The target is a DUF86 domain-containing protein from Cytophagales.

Target sequence: MTAYTQQLEEFIQDVLITIHANIRDLEEKKSFADPEEHDYIDGRLFSYIEMMAVLRASARDAGIDPAAIGL

Starting antibody Fv, numbered sequentially along each chain: VH: QVQLVQSGAEVKKPGASVKVSCKASGYNFAVFAYNWVRQATGQGLEWMGGMDLAEGETGYAQKFQGRVTMTTNTAISTAYMELSSLRSEDTAVYYCVRLMIYYLDGRWRAFIDPWGQGTLVTVSS VL: QSVLTQPPSASGTPGQRVTISCSGSSSNIGRTSVSWYQQLPGTAPKLLIYSNNLRLSGVPDRFSGSKSGTSASLAIGGLQSEDEADYYCAAADDSNPLETVFGGGTRLTVL

Computed backbone of the complex, before any changes:
């Protein structure tokens, strides 16, 4: 395994940790948000869900098991 | 406007087949998962099977294995469910639904949004 | 027989608070999220609550959801006549998230 390959793996993991944290934060905010904020939070959550689906499809196309990397 | 619009009601005889269509609009059809759920009159909701287009997976409930086929045409954002060897107990409203799935903190989260309007299939002699 | 267990009926008078239980197992509710659906007569079900307790935009705040262990609950406060409907809980199967498992449904009557 090259140093470049190791750096890419760490980069992807850092990105996914951030995405998961953002989803988690939105879910927590939604649980106590005022009703007028619900459209905004739903919009963001649904967009992250769509992006996770795109990432899963892209990983599979590249021959990577999505479950192995937390997708 | 995100929606799923299904084909119209069908009347079939026992032994025939039915194919219900479900056209998506307002979002990227090909990256989501879909379920087919049916409901006989006065009864509860029954999962028939589903497709995850992002993962390329399809699964059917054991009860329908061998009689159901679920397919898609991504060029026209349409899902299909075909049920063969129809019986009177297959009389039901058939729903197509988008299944929102994501993995977070080692656990799956899932919910259905939107539902199609439903397609009544009546099987009678 | 439904995978998740709900009472077949519930009732209340306007203004009261009603709860609807949903019991599952470690292979569904225990390890995945719960969602709740309202079905008015002659219509398709619609999403009320997703991810255990997140109320969909446009759903009145008198609807709330919770989960504890392998069980979940839908509460409807300030009961109104338009709340008369069938209510379903659902969860994913832990080993196959494509599979939605449903409760048997609860018919809510507003007296």
């Amino acid at each position: 395994m090259t140093a470049y390959t190791q750096q890419l793996e760490e980069f992807i993991q850092d990105v996914l940790i951030t995405i998961h944290a953002n989803i988690r934060d939105l879910e927590e905010k939604k649980s106590f948000a005022d009703p007028e904020e619900h459209d905004y939070i739903d919009g963001r959550l649904f967009s992250y869900i769509e992006m996770m689906a795109v990432l899963r499809a892209s990983a599979r196309d590249a021959g990577i098991d999505p479950a192995a990397i937390g997708l | 406007q995100v929606q799923l619009v299904q084909s119209g009601a069908e009347v079939k005889k026992p032994g025939a087949s039915v194919k219900v269509s479900c056209k998506a609009s307002g979002y990227n059809f090909a990256v989501f998962a879909y379920n087919w759920v049916r409901q006989a009159t006065g009864q509860g909701l029954e999962w028939m099977g589903g497709m995850d287009l992002a993962e390329g997976e399809t699964g059917y409930a054991q009860k329908f294995q061998g009689r159901v086929t679920m397919t898609t045409n991504t060029a026209i954002s349409t899902a299909y469910m075909e049920l063969s060897s129809l019986r009177s107990e297959d009389t039901a409203v058939y729903y197509c639904v988008r299944l929102m799935i994501y993995y977070l903190d080692g656990r799956w989260r899932a919910f259905i949004d939107p539902w199609g309007q439903g397609t009544l299939v009546t099987v009678s002699s | 027989q439904s995978v998740l267990t709900q009472p077949p009926s519930a009732s209340g008078t306007p203004g009261q608070r009603v709860t609807i239980s949903c019991s599952g197992s470690s292979s569904n509710i225990g390890r995945t999220s719960v969602s709740w659906y309202q079905q008015l007569p002659g219509t398709a079900p619609k999403l009320l609550i997703y991810s255990n307790n997140l109320r969909l935009s446009g759903v009145p705040d008198r609807f709330s959801g919770s989960k504890s262990g392998t069980s979940a609950s839908l509460a409807i406060g300030g009961l109104q006549s338009e709340d008369e409907a069938d209510y379903y809980c659902a969860a994913a199967d832990d080993s196959n998230p494509l599979e939605t498992v449903f409760g048997g449904g609860t018919r809510l009557t507003v007296l």

All structures and outcomes here are computed rather than measured, and real binding may differ.

The light N53R mutant ranks about the same as the starting design, which remains the template. N53 only grazes target S31, whereas arginine hydrogen-bonds to it, to no evident benefit.

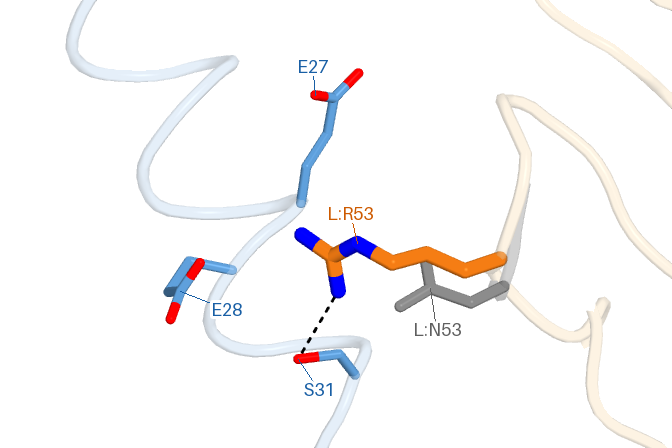
Light N53R near target E27, E28 and S31, with the old side chain gray, the new one orange and target residues blue. Throughout, dashed lines are the polar contacts of just the one model drawn; the text goes by what most predictions agree on, which may be fewer bonds.

Light D94A leaves the ranking essentially unchanged and is not kept. Neither residue at this CDR-L3 position makes steady contact with the target, which probably explains why the charge is dispensable.

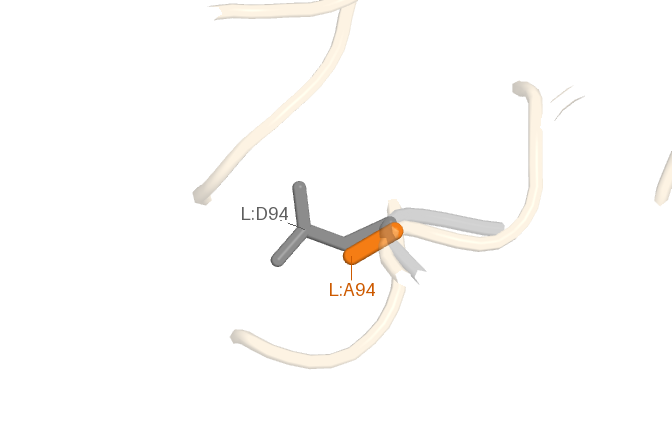
Light D94A, with no target residue close enough to be drawn.

Heavy I101L, in CDR-H3, is also neutral and is set aside. Isoleucine lightly brushes target I49 and R56, while leucine hydrogen-bonds to R56 through its backbone, a contact that needs no particular side chain.

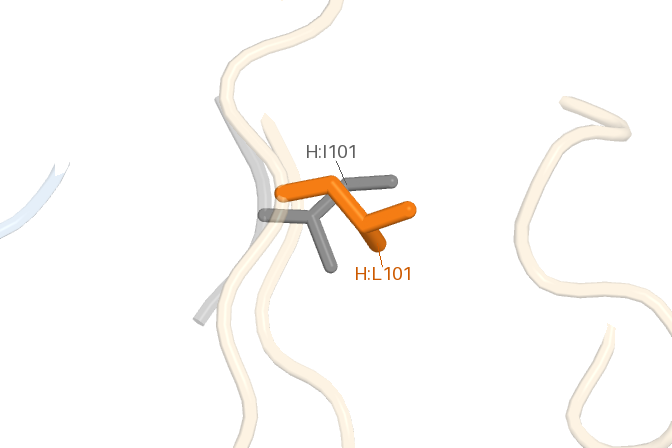
Heavy I101L, with no target residue near enough to show.

Combining heavy Y103F, heavy F111E and light L56F gives a large predicted loss, and the mutant cannot be placed reliably on the target. In the template, heavy Y103 rests on target L71, heavy F111 lies against target F46 and I49, and light L56 makes only glancing contacts. A charge facing the hydrophobic F46 and I49 is a plausible cause, although no mutation is tested alone.

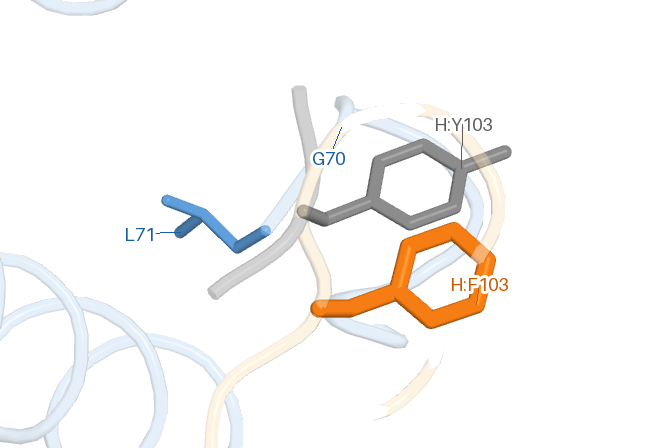
Heavy Y103F beside target G70 and L71.

The mutant carrying heavy Y103W, D105P and F111Y with light S57A ranks worse. Heavy W103 sits on target G70 instead of L71. Heavy P105 trades the salt bridge to target R24 for a backbone hydrogen bond and packing on H20. Heavy Y111 keeps target I49 but loses F46, as does heavy M100, and light A57 lacks the hydroxyl that bonded to target D39. Any of these losses may outweigh the contacts gained elsewhere, with target A53 and E27.

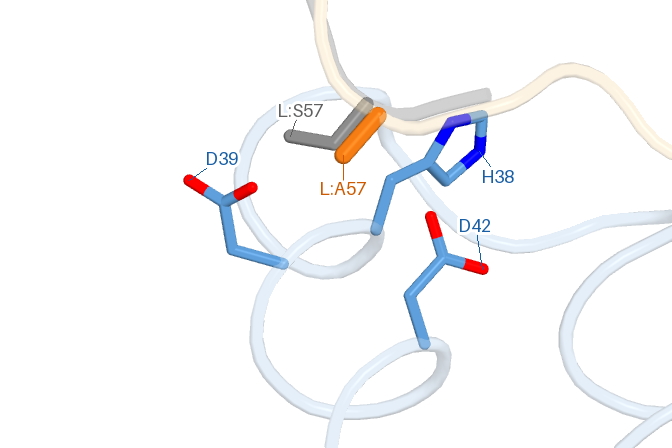
Light S57A with target H38, D39 and D42.

Heavy F32Y and E55D, together with light L56D and S57W, rank far worse and yield no dependable binding pose. In the template, heavy F32 packs against target E50, heavy E55 forms salt bridges with target R56 and R60, and light S57 fits against target H38, D39 and D42. The shorter heavy D55 may fall short of the arginines, light D56 may repel target D42, and tryptophan may be too bulky, but these effects cannot be separated.

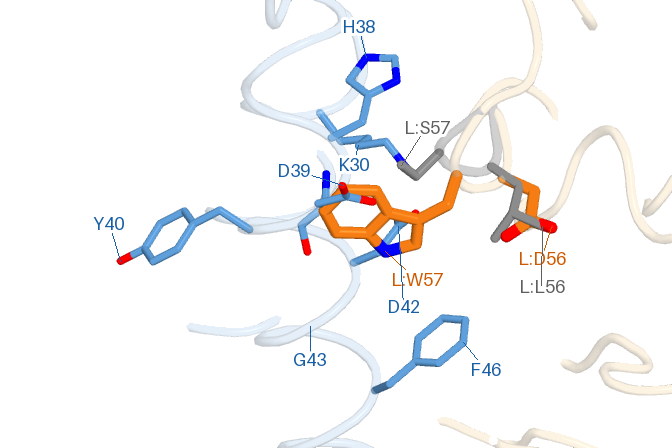
Light S57W and L56D laid onto the template's pose, near target K30, H38, D39, D42 and F46.

A large predicted loss follows from heavy F111P with light Y50E and L56F, again with an uncertain pose. In the template, the framework residue light Y50 hydrogen-bonds to target K30 and D42 and packs on D42, L45 and F46. Replacing both Y50 and heavy F111 removes aromatic cover from target F46 and puts an acid near target D42, a likely if unproven explanation.

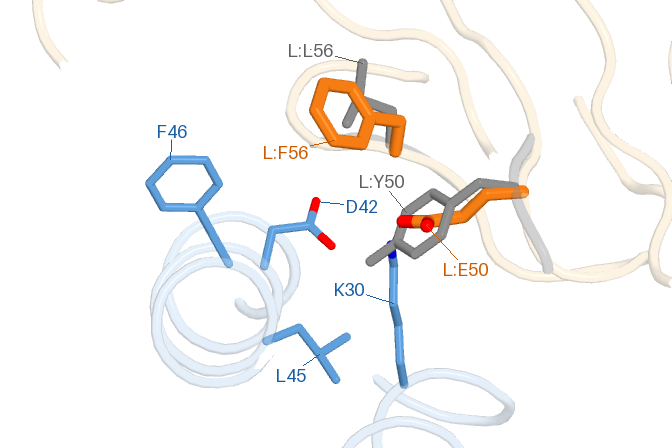
Light Y50E and L56F with target K30, D42, L45 and F46.

Light R55Q ranks better and becomes the template. This CDR-L2 position retains its backbone hydrogen bond to target K30, and glutamine adds packing on target H38, while heavy V31 gains contact with target A53. A shorter, neutral side chain may sit more comfortably than arginine beside the positively charged K30.

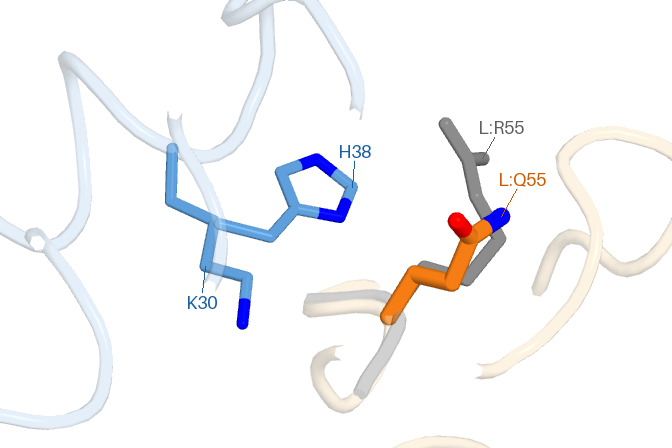
Light R55Q between target K30 and H38.

Heavy L104F makes no appreciable difference and is not adopted. Phenylalanine covers target H20, I23 and R24 as leucine does, so this site seems to accept either hydrophobic shape. Elsewhere, heavy Y102 loses its hydrogen bond to target E27 and heavy A54 leaves target A57.

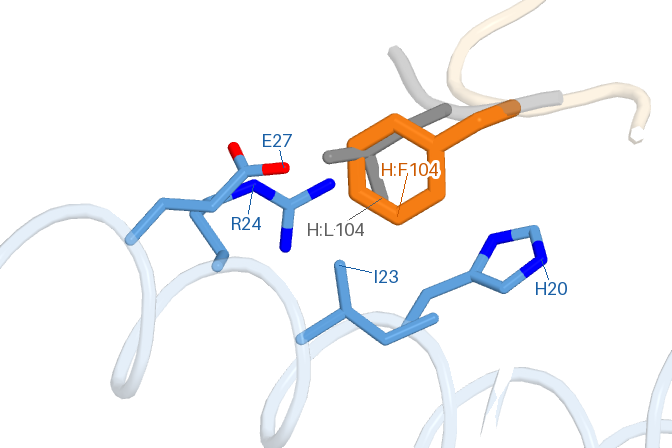
Heavy L104F against target H20, I23, R24 and E27.

With light L56V, the design ranks worse. Leucine skims target K30, D42 and F46, whereas valine skims K30, H38 and D42, and light L54 picks up target S31. The shorter side chain may leave F46 less covered, though such faint contacts explain little.

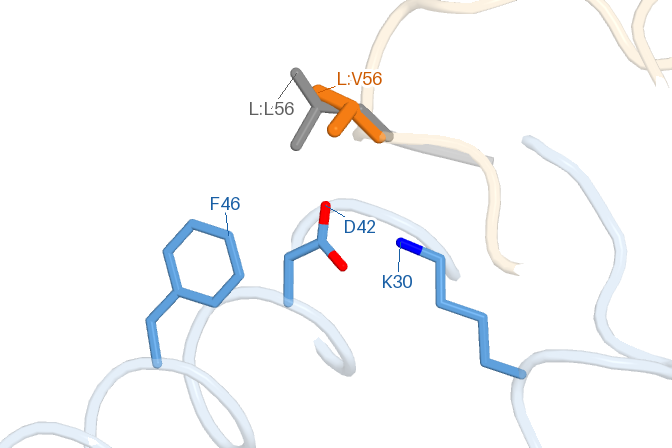
Light L56V near target K30, D42 and F46.

Heavy F32Y, L104Y and D105I together produce a predicted loss. Heavy Y32 adds a hydrogen bond to target E50 but gives up packing on A53. Heavy Y104 retains only target R24, leaving H20 and I23, and heavy I105 replaces the R24 salt bridge with no steady contact. The weakened CDR-H3 contacts probably outweigh the new bond.

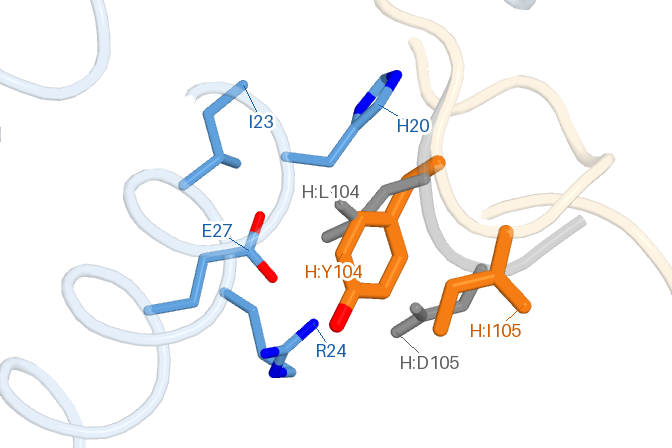
Heavy L104Y and D105I with target H20, I23, R24 and E27.

The light Y50I mutant ranks worse than the template. Tyrosine hydrogen-bonds to target D42 and packs on L45 and F46, while isoleucine loses the bond and hardly reaches the other two. Hydrophobicity alone appears insufficient without the ring's reach and its hydroxyl.

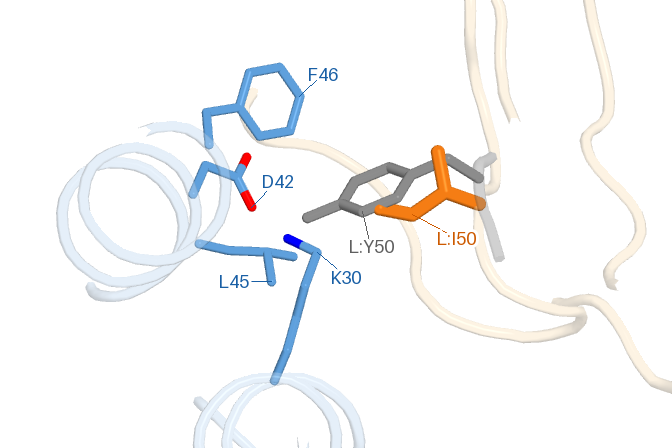
Light Y50I facing target K30, D42, L45 and F46.

Light L54V ranks far worse. Leucine spans target E27 and K30, but valine reaches only K30. Light Q55 also loses target H38, heavy V31 moves from target A53 to E50, heavy A54 leaves target A57, and heavy Y103 meets target G70 and L71. Such scattered changes suggest that leucine's length helps set the position of the whole Fv.

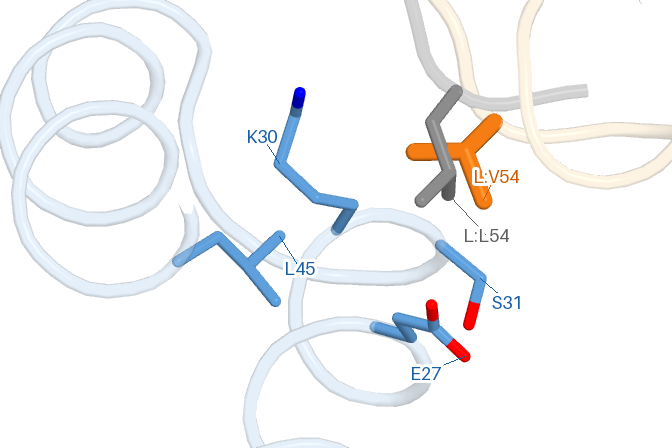
Light L54V with target E27, K30, S31 and L45.

For light Y50A, the predicted loss is large, and no pose is well defined. A methyl group can neither bond to target D42 nor cover L45 and F46. Alanine fares worse than isoleucine, consistent with a need for bulk as well as the hydroxyl.

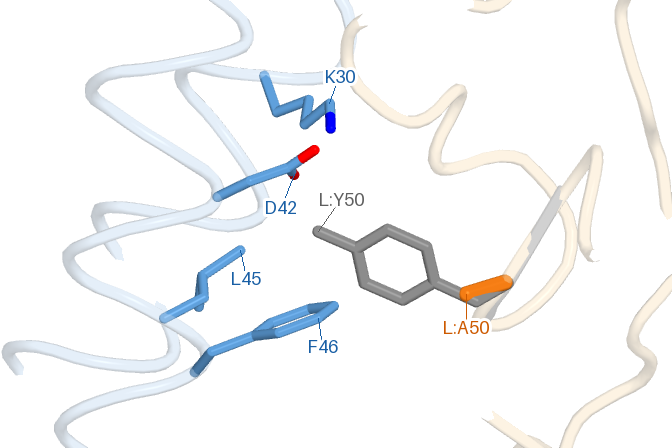
Light Y50A laid onto the template's pose, near target K30, D42, L45 and F46.

Heavy A30G, I101K and D113Y give a predicted gain, and this mutant becomes the template. Heavy position 30 has no steady target contact before or after, and heavy K101 grazes target I49 as isoleucine did. Heavy Y113, in CDR-H3, packs on target F46, which aspartate only brushed. Light L56 now also packs on F46, and heavy Y103 on target L71. Exchanging a charge for a ring beside F46 is the likeliest source of the gain, but it is not isolated.

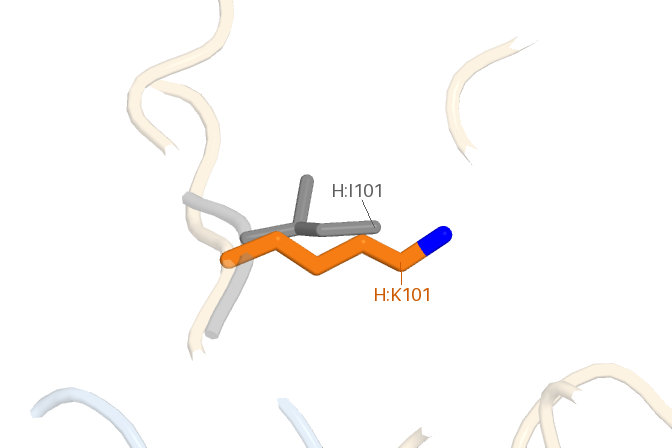
Heavy I101K, with no target residue within drawing range.

The mutant with heavy Y34H and G56R and light N52D and L56F ranks better, and all four mutations are kept. Heavy position 34 and light position 52 stay out of steady contact. Heavy R56, in CDR-H2, packs on target R60 and hydrogen-bonds to its backbone, where glycine had no lasting contact. Light F56 continues to pack on target F46, so the earlier losses involving L56F may stem from its companion mutations. Heavy N28 gains target E50 and heavy L104 gains target E27, while heavy E55 loses packing on target R60 and heavy Y103 leaves target L71. The contacts at R60 and F46 may help, but the credit is shared.

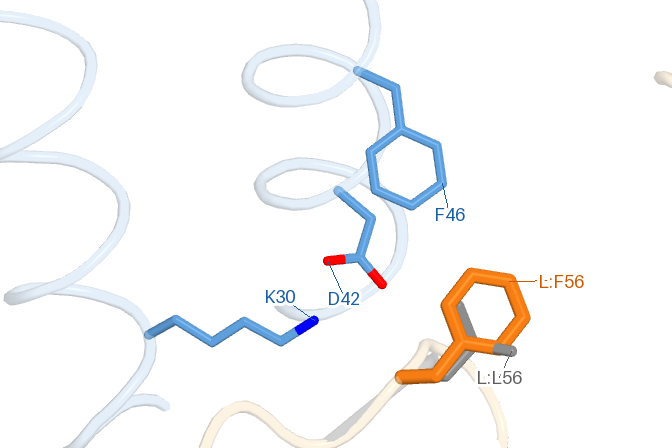
Light L56F with target K30, D42 and F46.

This mutant is the best overall and ranks far better than the start, with a confidently predicted interface. It carries heavy A30G, Y34H, G56R, I101K and D113Y and light N52D, R55Q and L56F.

Final design: VH: QVQLVQSGAEVKKPGASVKVSCKASGYNFGVFAHNWVRQATGQGLEWMGGMDLAERETGYAQKFQGRVTMTTNTAISTAYMELSSLRSEDTAVYYCVRLMKYYLDGRWRAFIYPWGQGTLVTVSS VL: QSVLTQPPSASGTPGQRVTISCSGSSSNIGRTSVSWYQQLPGTAPKLLIYSDNLQFSGVPDRFSGSKSGTSASLAIGGLQSEDEADYYCAAADDSNPLETVFGGGTRLTVL

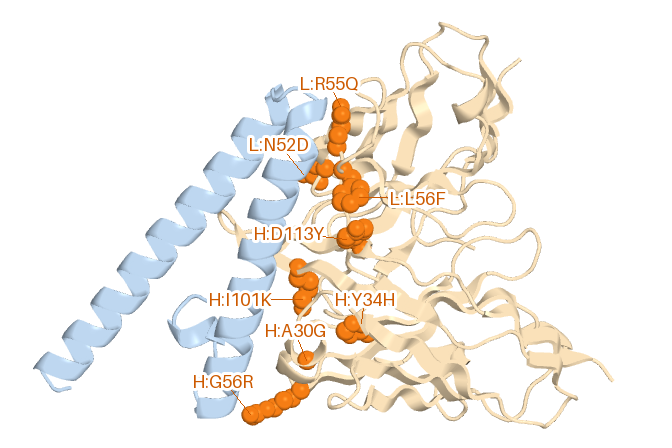
The final complex, with the target pale blue, the binder pale orange and side chains that differ from the start as orange spheres.

The predictions favor a binder that covers the target's helical patch of L45, F46 and I49 with large hydrophobic and aromatic side chains, here heavy M100, F111 and Y113 and light Y50 and F56. Single mutations give the clearest support to tyrosine at light 50, which also bonds to target D42, and leucine at light 54, which spans target E27 and K30. Glutamine is preferred to arginine at light 55, and heavy 104 accepts leucine or phenylalanine against target H20 and I23.

Around this core, the favored designs match the target's charges, with heavy D105 at target R24, heavy R109 at target E27 and heavy E55 at target R56 and R60. A small serine at light 57 bonds to target D39. These pairings are less certain, since none was changed alone. The predictions argue against shortening light 50, 54 or 56 and, more tentatively, against placing acids near target F46 or D42 or giving up the R24 salt bridge. An extra hydrogen bond at the rim, as at light 53, brings no expected gain by itself.